Q: How can a nanobody grip a site made mostly of beta strands, where greasy and aromatic side chains lie among polar groups that need partners when buried?

A: It has to match both shape and hydrogen bonding. That is the problem posed by this barstar (barnase inhibitor) domain-containing protein from an unclassified Butyrivibrio. All structures and binding outcomes here come from computation, not measurement.

Q: The target sequence is: MTVISTIQRTTTRALNYCMSHEDQTMGQVFYIDLTGISSKEELQALLTKELPLPDYYGSNLDALYDVLTEQGEGWNLIFYNVTKITVDMENYLTKLQKMCKNAANECDNLQIRFFP

The starting nanobody is: QVQLVETGGGLVQAGGSLRLSCAASGRTSIFPFMAWFRQAPGTEREFVALIHKVGIPNYADSVKGRFVISRDNDKNMAYLQMNSLKSEDTAIYYCGAKESTRSGLILNRNSYDYWGQGTQVTVSS

Computed backbone of the complex, before any changes:
């Protein structure tokens, strides 16, 4: 009997959010096409279309970090055509990549890759 | 009518290599995803590898580093190069193709719209 001690609740965001589950579902892979993304709103709409985000999703990078670290065990995200984002979005893309690196560092079984 | 035909299966010694091919016909457009699954006797058909139409692959953990999936969109072909074969790789290998660009659940066989008849791979020790 493995009762998952999933409820090691600390207030620090860096601890225990990405729980290892003996989950019955297979890992999931998501291919996310960044071609022509020209605003934060377009990016967030794309993410909502491609990822199984919760109804309460706040449509920002902090909200995405929370979802990835809370529910992203076993996920494999593949962002591609990264160089085809509009120039106005380059700083936001950098923030996205940094947040994804941080989330993947918190979770052994979360993979996020970016391809040109 | 879409058809997928696998070739290249056979008998090979452990440690050996084999290359599978999948030819898709009956359609002029490029499938967003093509994949290889395999089924050993008494088991469910399991994911091996997939490749997006832009050439980015994904692999099951059990084959990472040993298998390489590729595709030729002009010829509507997918390939599976299998190296360092093990006895547990023995199975019927199936080529699958998916019409939709949505990628959720693409590791699940039920996400794929078309399947070939399969080709037997047997790895002897």
């Amino acid at each position: 009997m493995t009762v998952i001690s999933t409820i090691q609740r600390t207030t620090t965001r860096a601890l225990n959010y990405c729980m290892s589950h003996e989950d019955q579902t297979m890992g999931q892979v998501f291919y996310i096409d960044l071609t022509g993304i020209s605003s934060k709103e377009e990016l967030q709409a794309l993410l909502t279309k491609e990822l199984p985000l919760p109804d309460y999703y706040g449509s920002n990078l902090d909200a995405l970090y929370d979802v990835l670290t809370e529910q992203g065990e076993g996920w494999n995200l593949i962002f591609y055509n990264v160089t085809k984002i509009t120039v106005d979005m380059e700083n936001y893309l950098t923030k996205l990549q940094k947040m994804c690196k941080n989330a993947a560092n918190e979770c052994d079984n979360l993979q996020i890759r970016f391809f040109p | 009518q879409v058809q997928l035909v696998e070739t290249g299966g056979g008998l090979v010694q452990a440690g050996g290599s084999l290359r599978l091919s999948c030819a898709a016909s009956g359609r002029t457009s490029i499938f967003p995803f093509m994949a290889w699954f395999r089924q050993a006797p008494g088991t469910e058909r399991e994911f091996v590898a997939l490749i997006h139409k832009v050439g980015i692959p994904n692999y099951a953990d059990s084959v990472k580093g040993r298998f390489v999936i590729s595709r030729d969109n002009d010829k509507n072909m997918a390939y599976l190069q299998m190296n360092s074969l093990k006895s547990e790789d023995t199975a019927i290998y199936y080529c699958g193709a998916k019409e939709s660009t949505r990628s959720g659940l693409i590791l699940n066989r039920n996400s794929y719209d078309y399947w070939g008849q399969g080709t037997q791979v047997t790895v002897s020790s």

Numbering runs sequentially along each chain, without an antibody scheme. What do the binder swaps I56->L and L107->I do?

A: I56, in CDR2, touches target Y31, I78, Y80 and F115; L107, in CDR3, meets target M26, G27 and V29. The mutant ranks worse. L56 keeps a backbone hydrogen bond to Y31 but stops packing against Y31 and I78, while I107 reaches only G27. Branching probably matters, since size is unchanged.

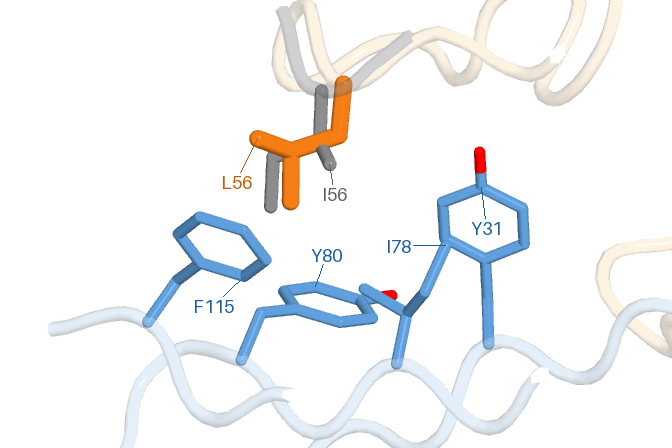
I56->L, with the old side chain gray, the new one orange, and target Y31, I78, Y80 and F115 blue. The close-ups each come from a single predicted structure, whose polar contacts are dashed; the description keeps to bonds found in a majority of the models.

Q: What about N58->L in CDR2?

A: N58 rests against target V29. Computed binding goes down. Leucine still meets V29, and binder G104 gains a backbone hydrogen bond to it, so the contacts don't explain the drop.

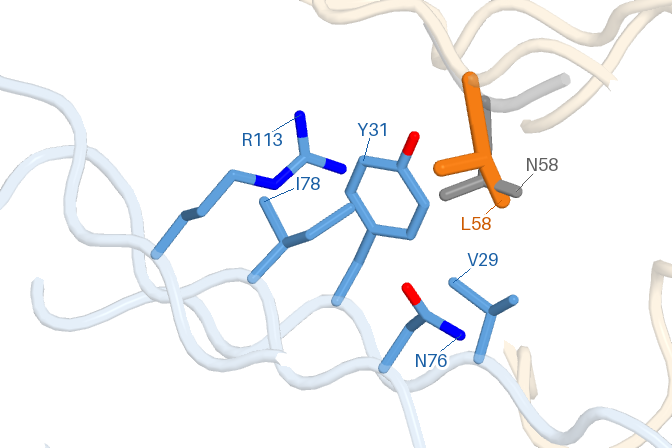
N58->L near target V29, N76 and I78.

Q: And F33->N, G104->L and L105->T?

A: F33, in CDR1, leans on target Y31. In CDR3, G104 grazes target V29 and F30, and L105 has no lasting partner. Predicted affinity is about unchanged. N33, L104 and P57 hydrogen-bond to target Y31, V29 and R113 respectively, and T105 touches target Q28. However, binder L50 and I56 lose hold of Y31, perhaps cancelling those gains.

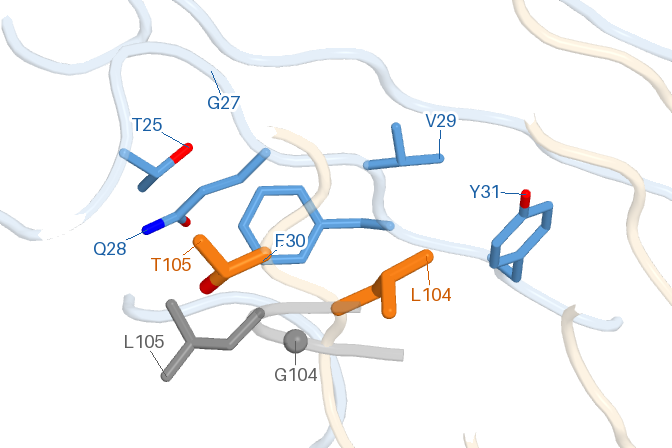
G104->L and L105->T near target Q28, V29 and F30.

Q: How do S103->N and L107->V fare in CDR3?

A: S103 touches target F30 and Y31 and hydrogen-bonds to Y31's backbone; L107 covers target M26, G27 and V29. The mutant ranks about the same. N103's longer amide adds a hydrogen bond to target E50, binder G104 bonds to V29's backbone, and binder L105 meets target Q28. V107 loses M26, possibly offsetting this.

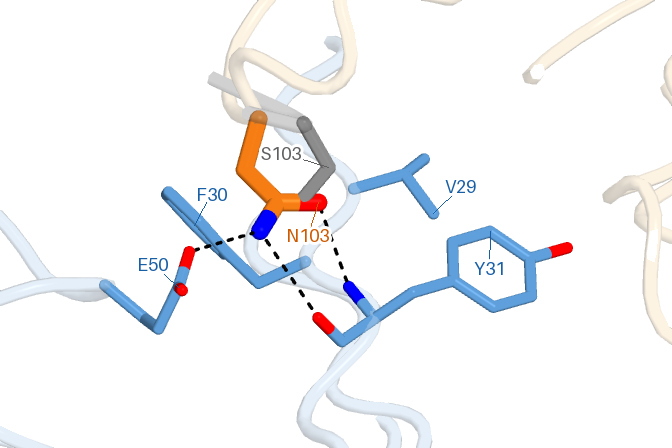
S103->N beside target F30, Y31 and E50.

Q: And V54->S in CDR2?

A: V54 sits against target Y80. Computed binding holds steady. Serine keeps that contact, suggesting a greasy side chain is optional here. The starting design remains the running best.

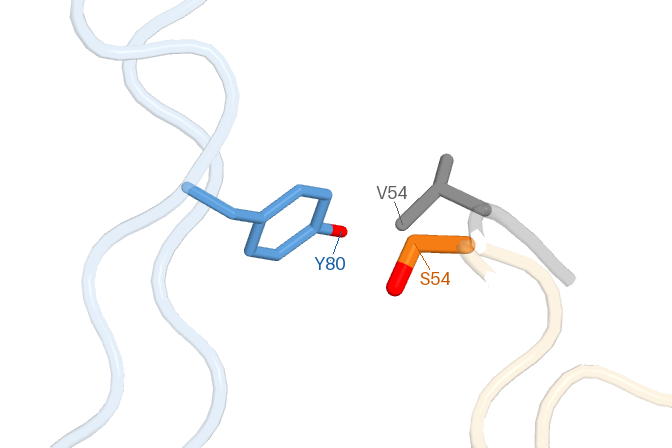
V54->S beside target Y80.

Q: What if V54->S, S103->N and L107->V come together?

A: V54 touches target Y80, S103 target F30 and Y31, and L107 target M26, G27 and V29. Predicted affinity increases, making this the running best. S54 keeps Y80, the hydrogen bonds to target E50 and V29 reappear along with the Q28 contact, and V107 only brushes the surface. The contacts don't reveal why two neutral changes help in combination.

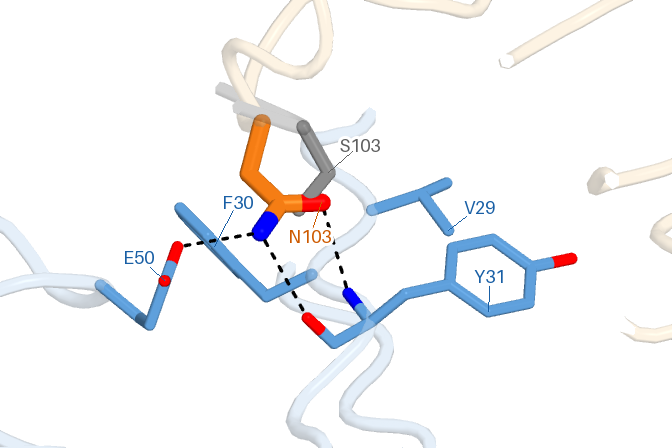
S103->N with target V29, F30, Y31 and E50.

Q: From there, what does N103->W do?

A: N103 touches target F30 and Y31, hydrogen-bonding to Y31's backbone and to target E50. Computed binding goes down sharply. Tryptophan lies against F30 and E50 but makes neither bond, so this spot likely prefers a small polar group.

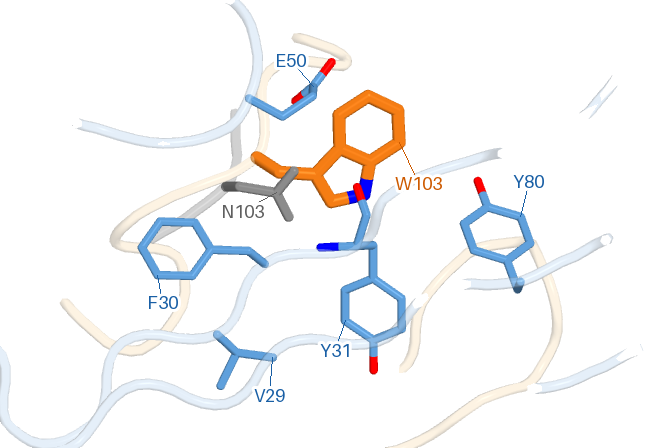
N103->W near target F30, Y31 and E50.

Q: What about L50->W, I56->L and P57->E, all in CDR2?

A: L50 meets target Y31, I56 spans target Y31, I78, Y80 and F115, and P57 skims target Y31, I78 and R113. The mutant ranks far worse. No reliable bound arrangement emerges, so crowding by tryptophan is only a guess.

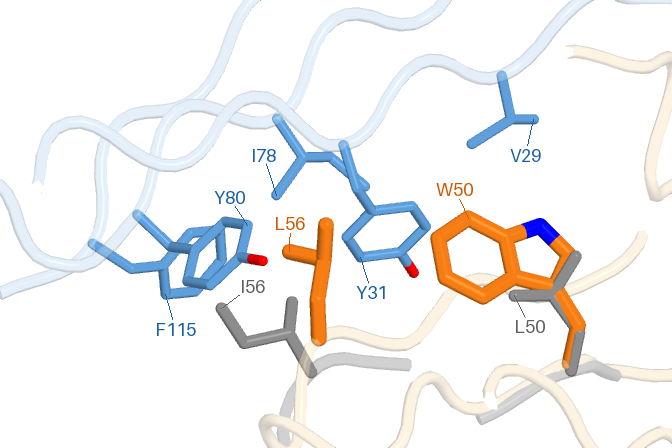
I56->L and L50->W laid onto the earlier design's pose, near target Y31, I78 and Y80.

Q: And H52->F, S54->G and N58->H in the same loop?

A: H52 touches target Y31 and Y80, S54 also touches Y80, and N58 meets target V29. This is expected to be a much weaker binder. F52 keeps both tyrosines, G54 loses Y80, and H58 adds target N76. Losing polar groups beside Y80 may hurt, but no swap is isolated.

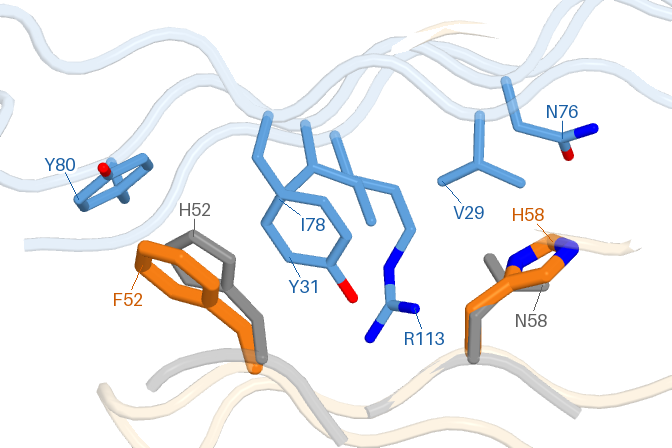
N58->H and H52->F near target V29, Y31, N76 and Y80.

Q: What follows from S29->G and I106->V?

A: Binder S29, in CDR1, has no stable contact, while I106, in CDR3, touches target V29 and Y31. Computed binding goes up, and both swaps join the running best. G29 still has no partner, and V106 keeps only V29. The loops may settle more comfortably, though the contacts offer no explanation.

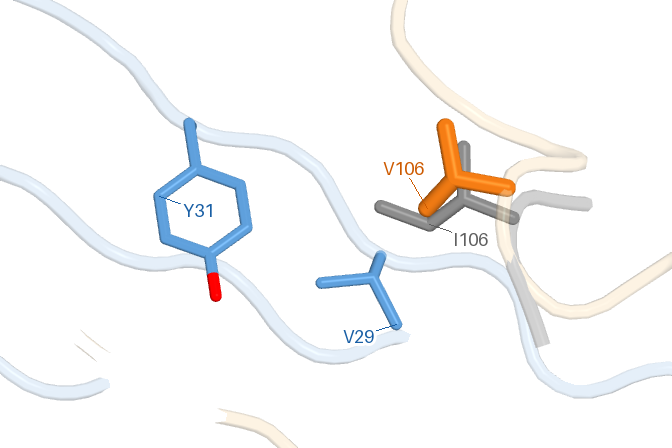
I106->V beside target V29 and Y31.

Q: How about F33->L, I56->L and N103->Y?

A: All three old residues touch target Y31; I56 also reaches target I78, Y80 and F115, and N103 target F30 and E50. Predicted affinity decreases greatly. The binder cannot be placed with confidence, plausibly because several supports around Y31 change at once.

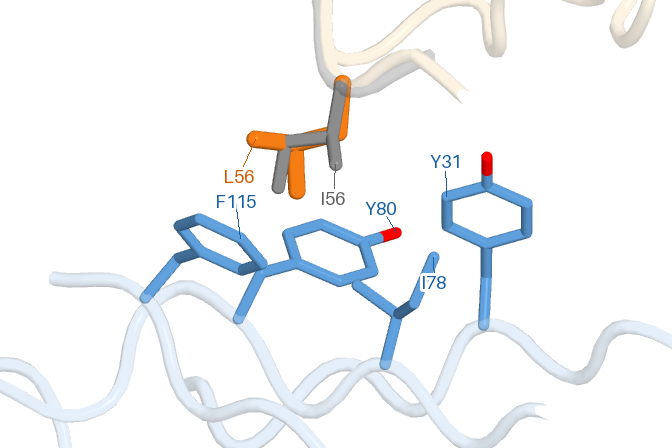
I56->L with target Y31, I78, Y80 and F115.

Q: And N58->V alone?

A: N58 lies against target V29. The mutant ranks better and becomes the running best. Valine touches the same residue. Because leucine ranks worse here, albeit in an earlier design, the likely advantage is a compact, beta-branched shape more than greasiness alone.

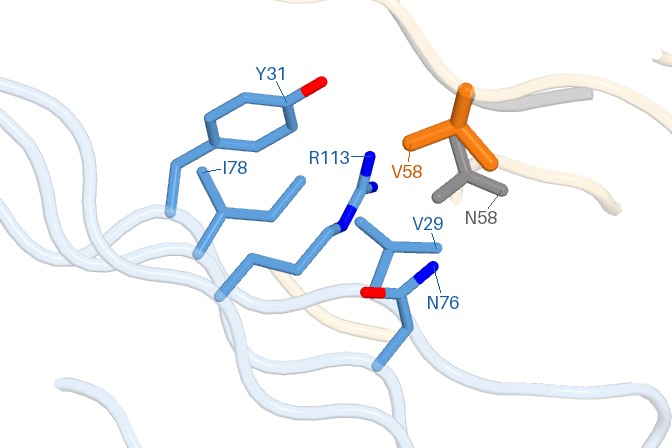
N58->V near target V29, N76 and I78.

Q: What does H52->I do?

A: H52 contacts target Y31 and Y80. Computed binding goes down steeply. Isoleucine touches both, and binder V58 gains Y31, but binder S54 loses Y80 and I56 loses target I78. Histidine's flat, polar ring may seat the loop better.

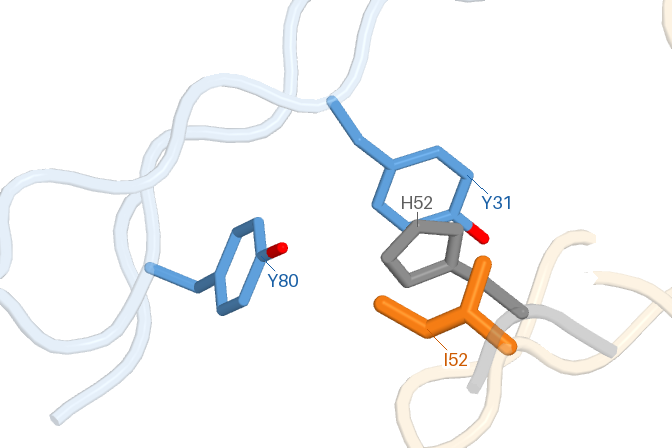
H52->I beside target Y31 and Y80.

Q: And I56->F with L105->F?

A: I56 lies across target Y31, I78, Y80 and F115; L105 touches target Q28. This is expected to be a weaker binder. F105 keeps Q28, while F56 retains its backbone bond but loses packing against Y31 and I78. That echoes leucine at 56 and suggests a shape mismatch.

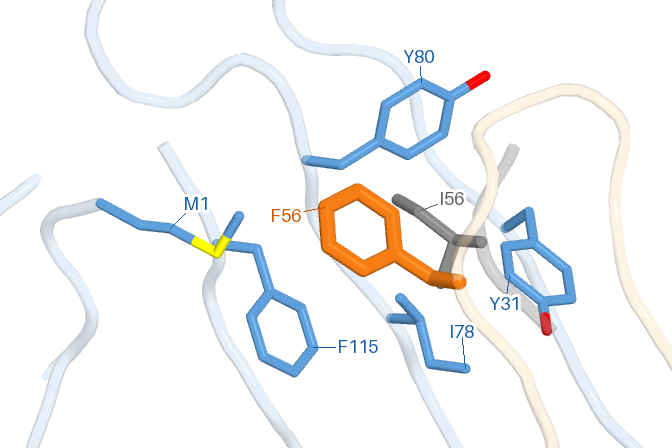
I56->F near target Y31, I78, Y80 and F115.

Q: What about L50->F?

A: Binder L50 rests on target Y31. The mutant ranks far worse. Phenylalanine additionally reaches target V29, while binder V106 loses it, so the larger ring probably displaces its CDR3 neighbor.

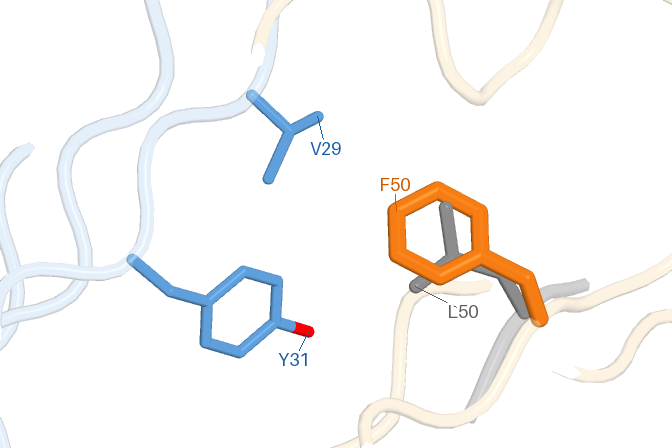
L50->F beside target V29 and Y31.

Q: How do F33->G and I56->V fare?

A: Both old residues touch target Y31, and I56 also meets target I78, Y80 and F115. Predicted affinity decreases sharply. G33 loses its contact and V56 loses Y80. Binder N103 lets go of target F30 and Y31, gaining a backbone bond to target Q28. Removing bulk around Y31 seems to unsettle CDR3 too.

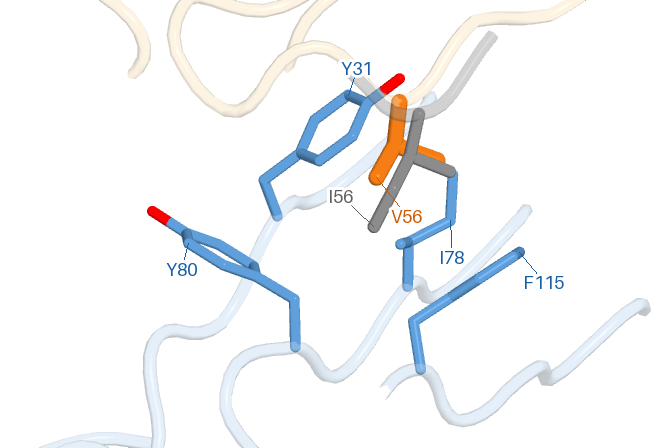
I56->V near target Y31, I78, Y80 and F115.

Q: And L50->T, H52->F and L105->E?

A: L50 touches target Y31, H52 target Y31 and Y80, and L105 target Q28. Computed binding goes down a long way. The modelled complex is too uncertain to assign contacts, though disturbed packing around Y31 is a possible cause.

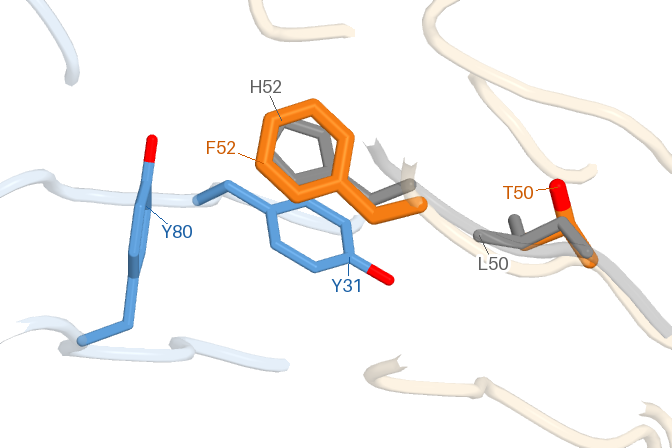
H52->F and L50->T with target Y31 and Y80.

Q: Which design ranks best overall?

A: The one carrying S29->G, V54->S, N58->V, S103->N, I106->V and L107->V. It ranks far better than the start, with a confidently predicted interface. Its sequence is: QVQLVETGGGLVQAGGSLRLSCAASGRTGIFPFMAWFRQAPGTEREFVALIHKSGIPVYADSVKGRFVISRDNDKNMAYLQMNSLKSEDTAIYYCGAKESTRNGLVVNRNSYDYWGQGTQVTVSS

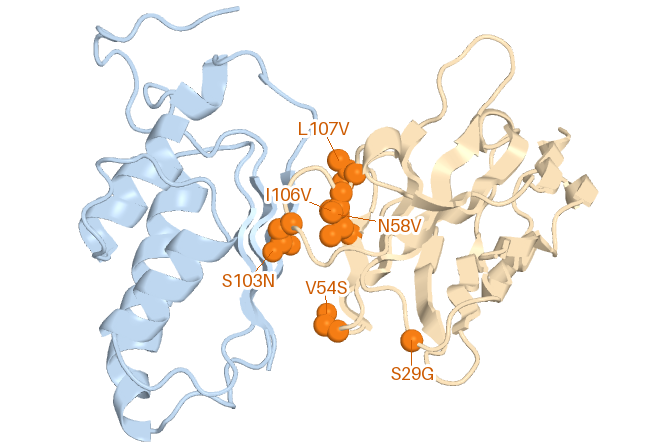
The final complex, with the target pale blue, the binder pale orange and side chains that differ from the start as orange spheres.

Q: What does this target want from a binder?

A: The predictions favor surrounding target Y31 with binder F33, L50, H52, I56 and N103. Isoleucine suits 56, where it also spans target I78, Y80 and F115. Position 52 favors histidine, 50 a medium aliphatic side chain, and 103 a small polar one that can hydrogen-bond to the target backbone. Around target V29, the favored design has compact valines at 58 and 106 and a backbone bond from G104. The predictions disfavor bulky aromatics at 50 and 103, isoleucine at 52 and leucine at 58. Every mutant replacing I56 also ranks worse, although each carries other swaps.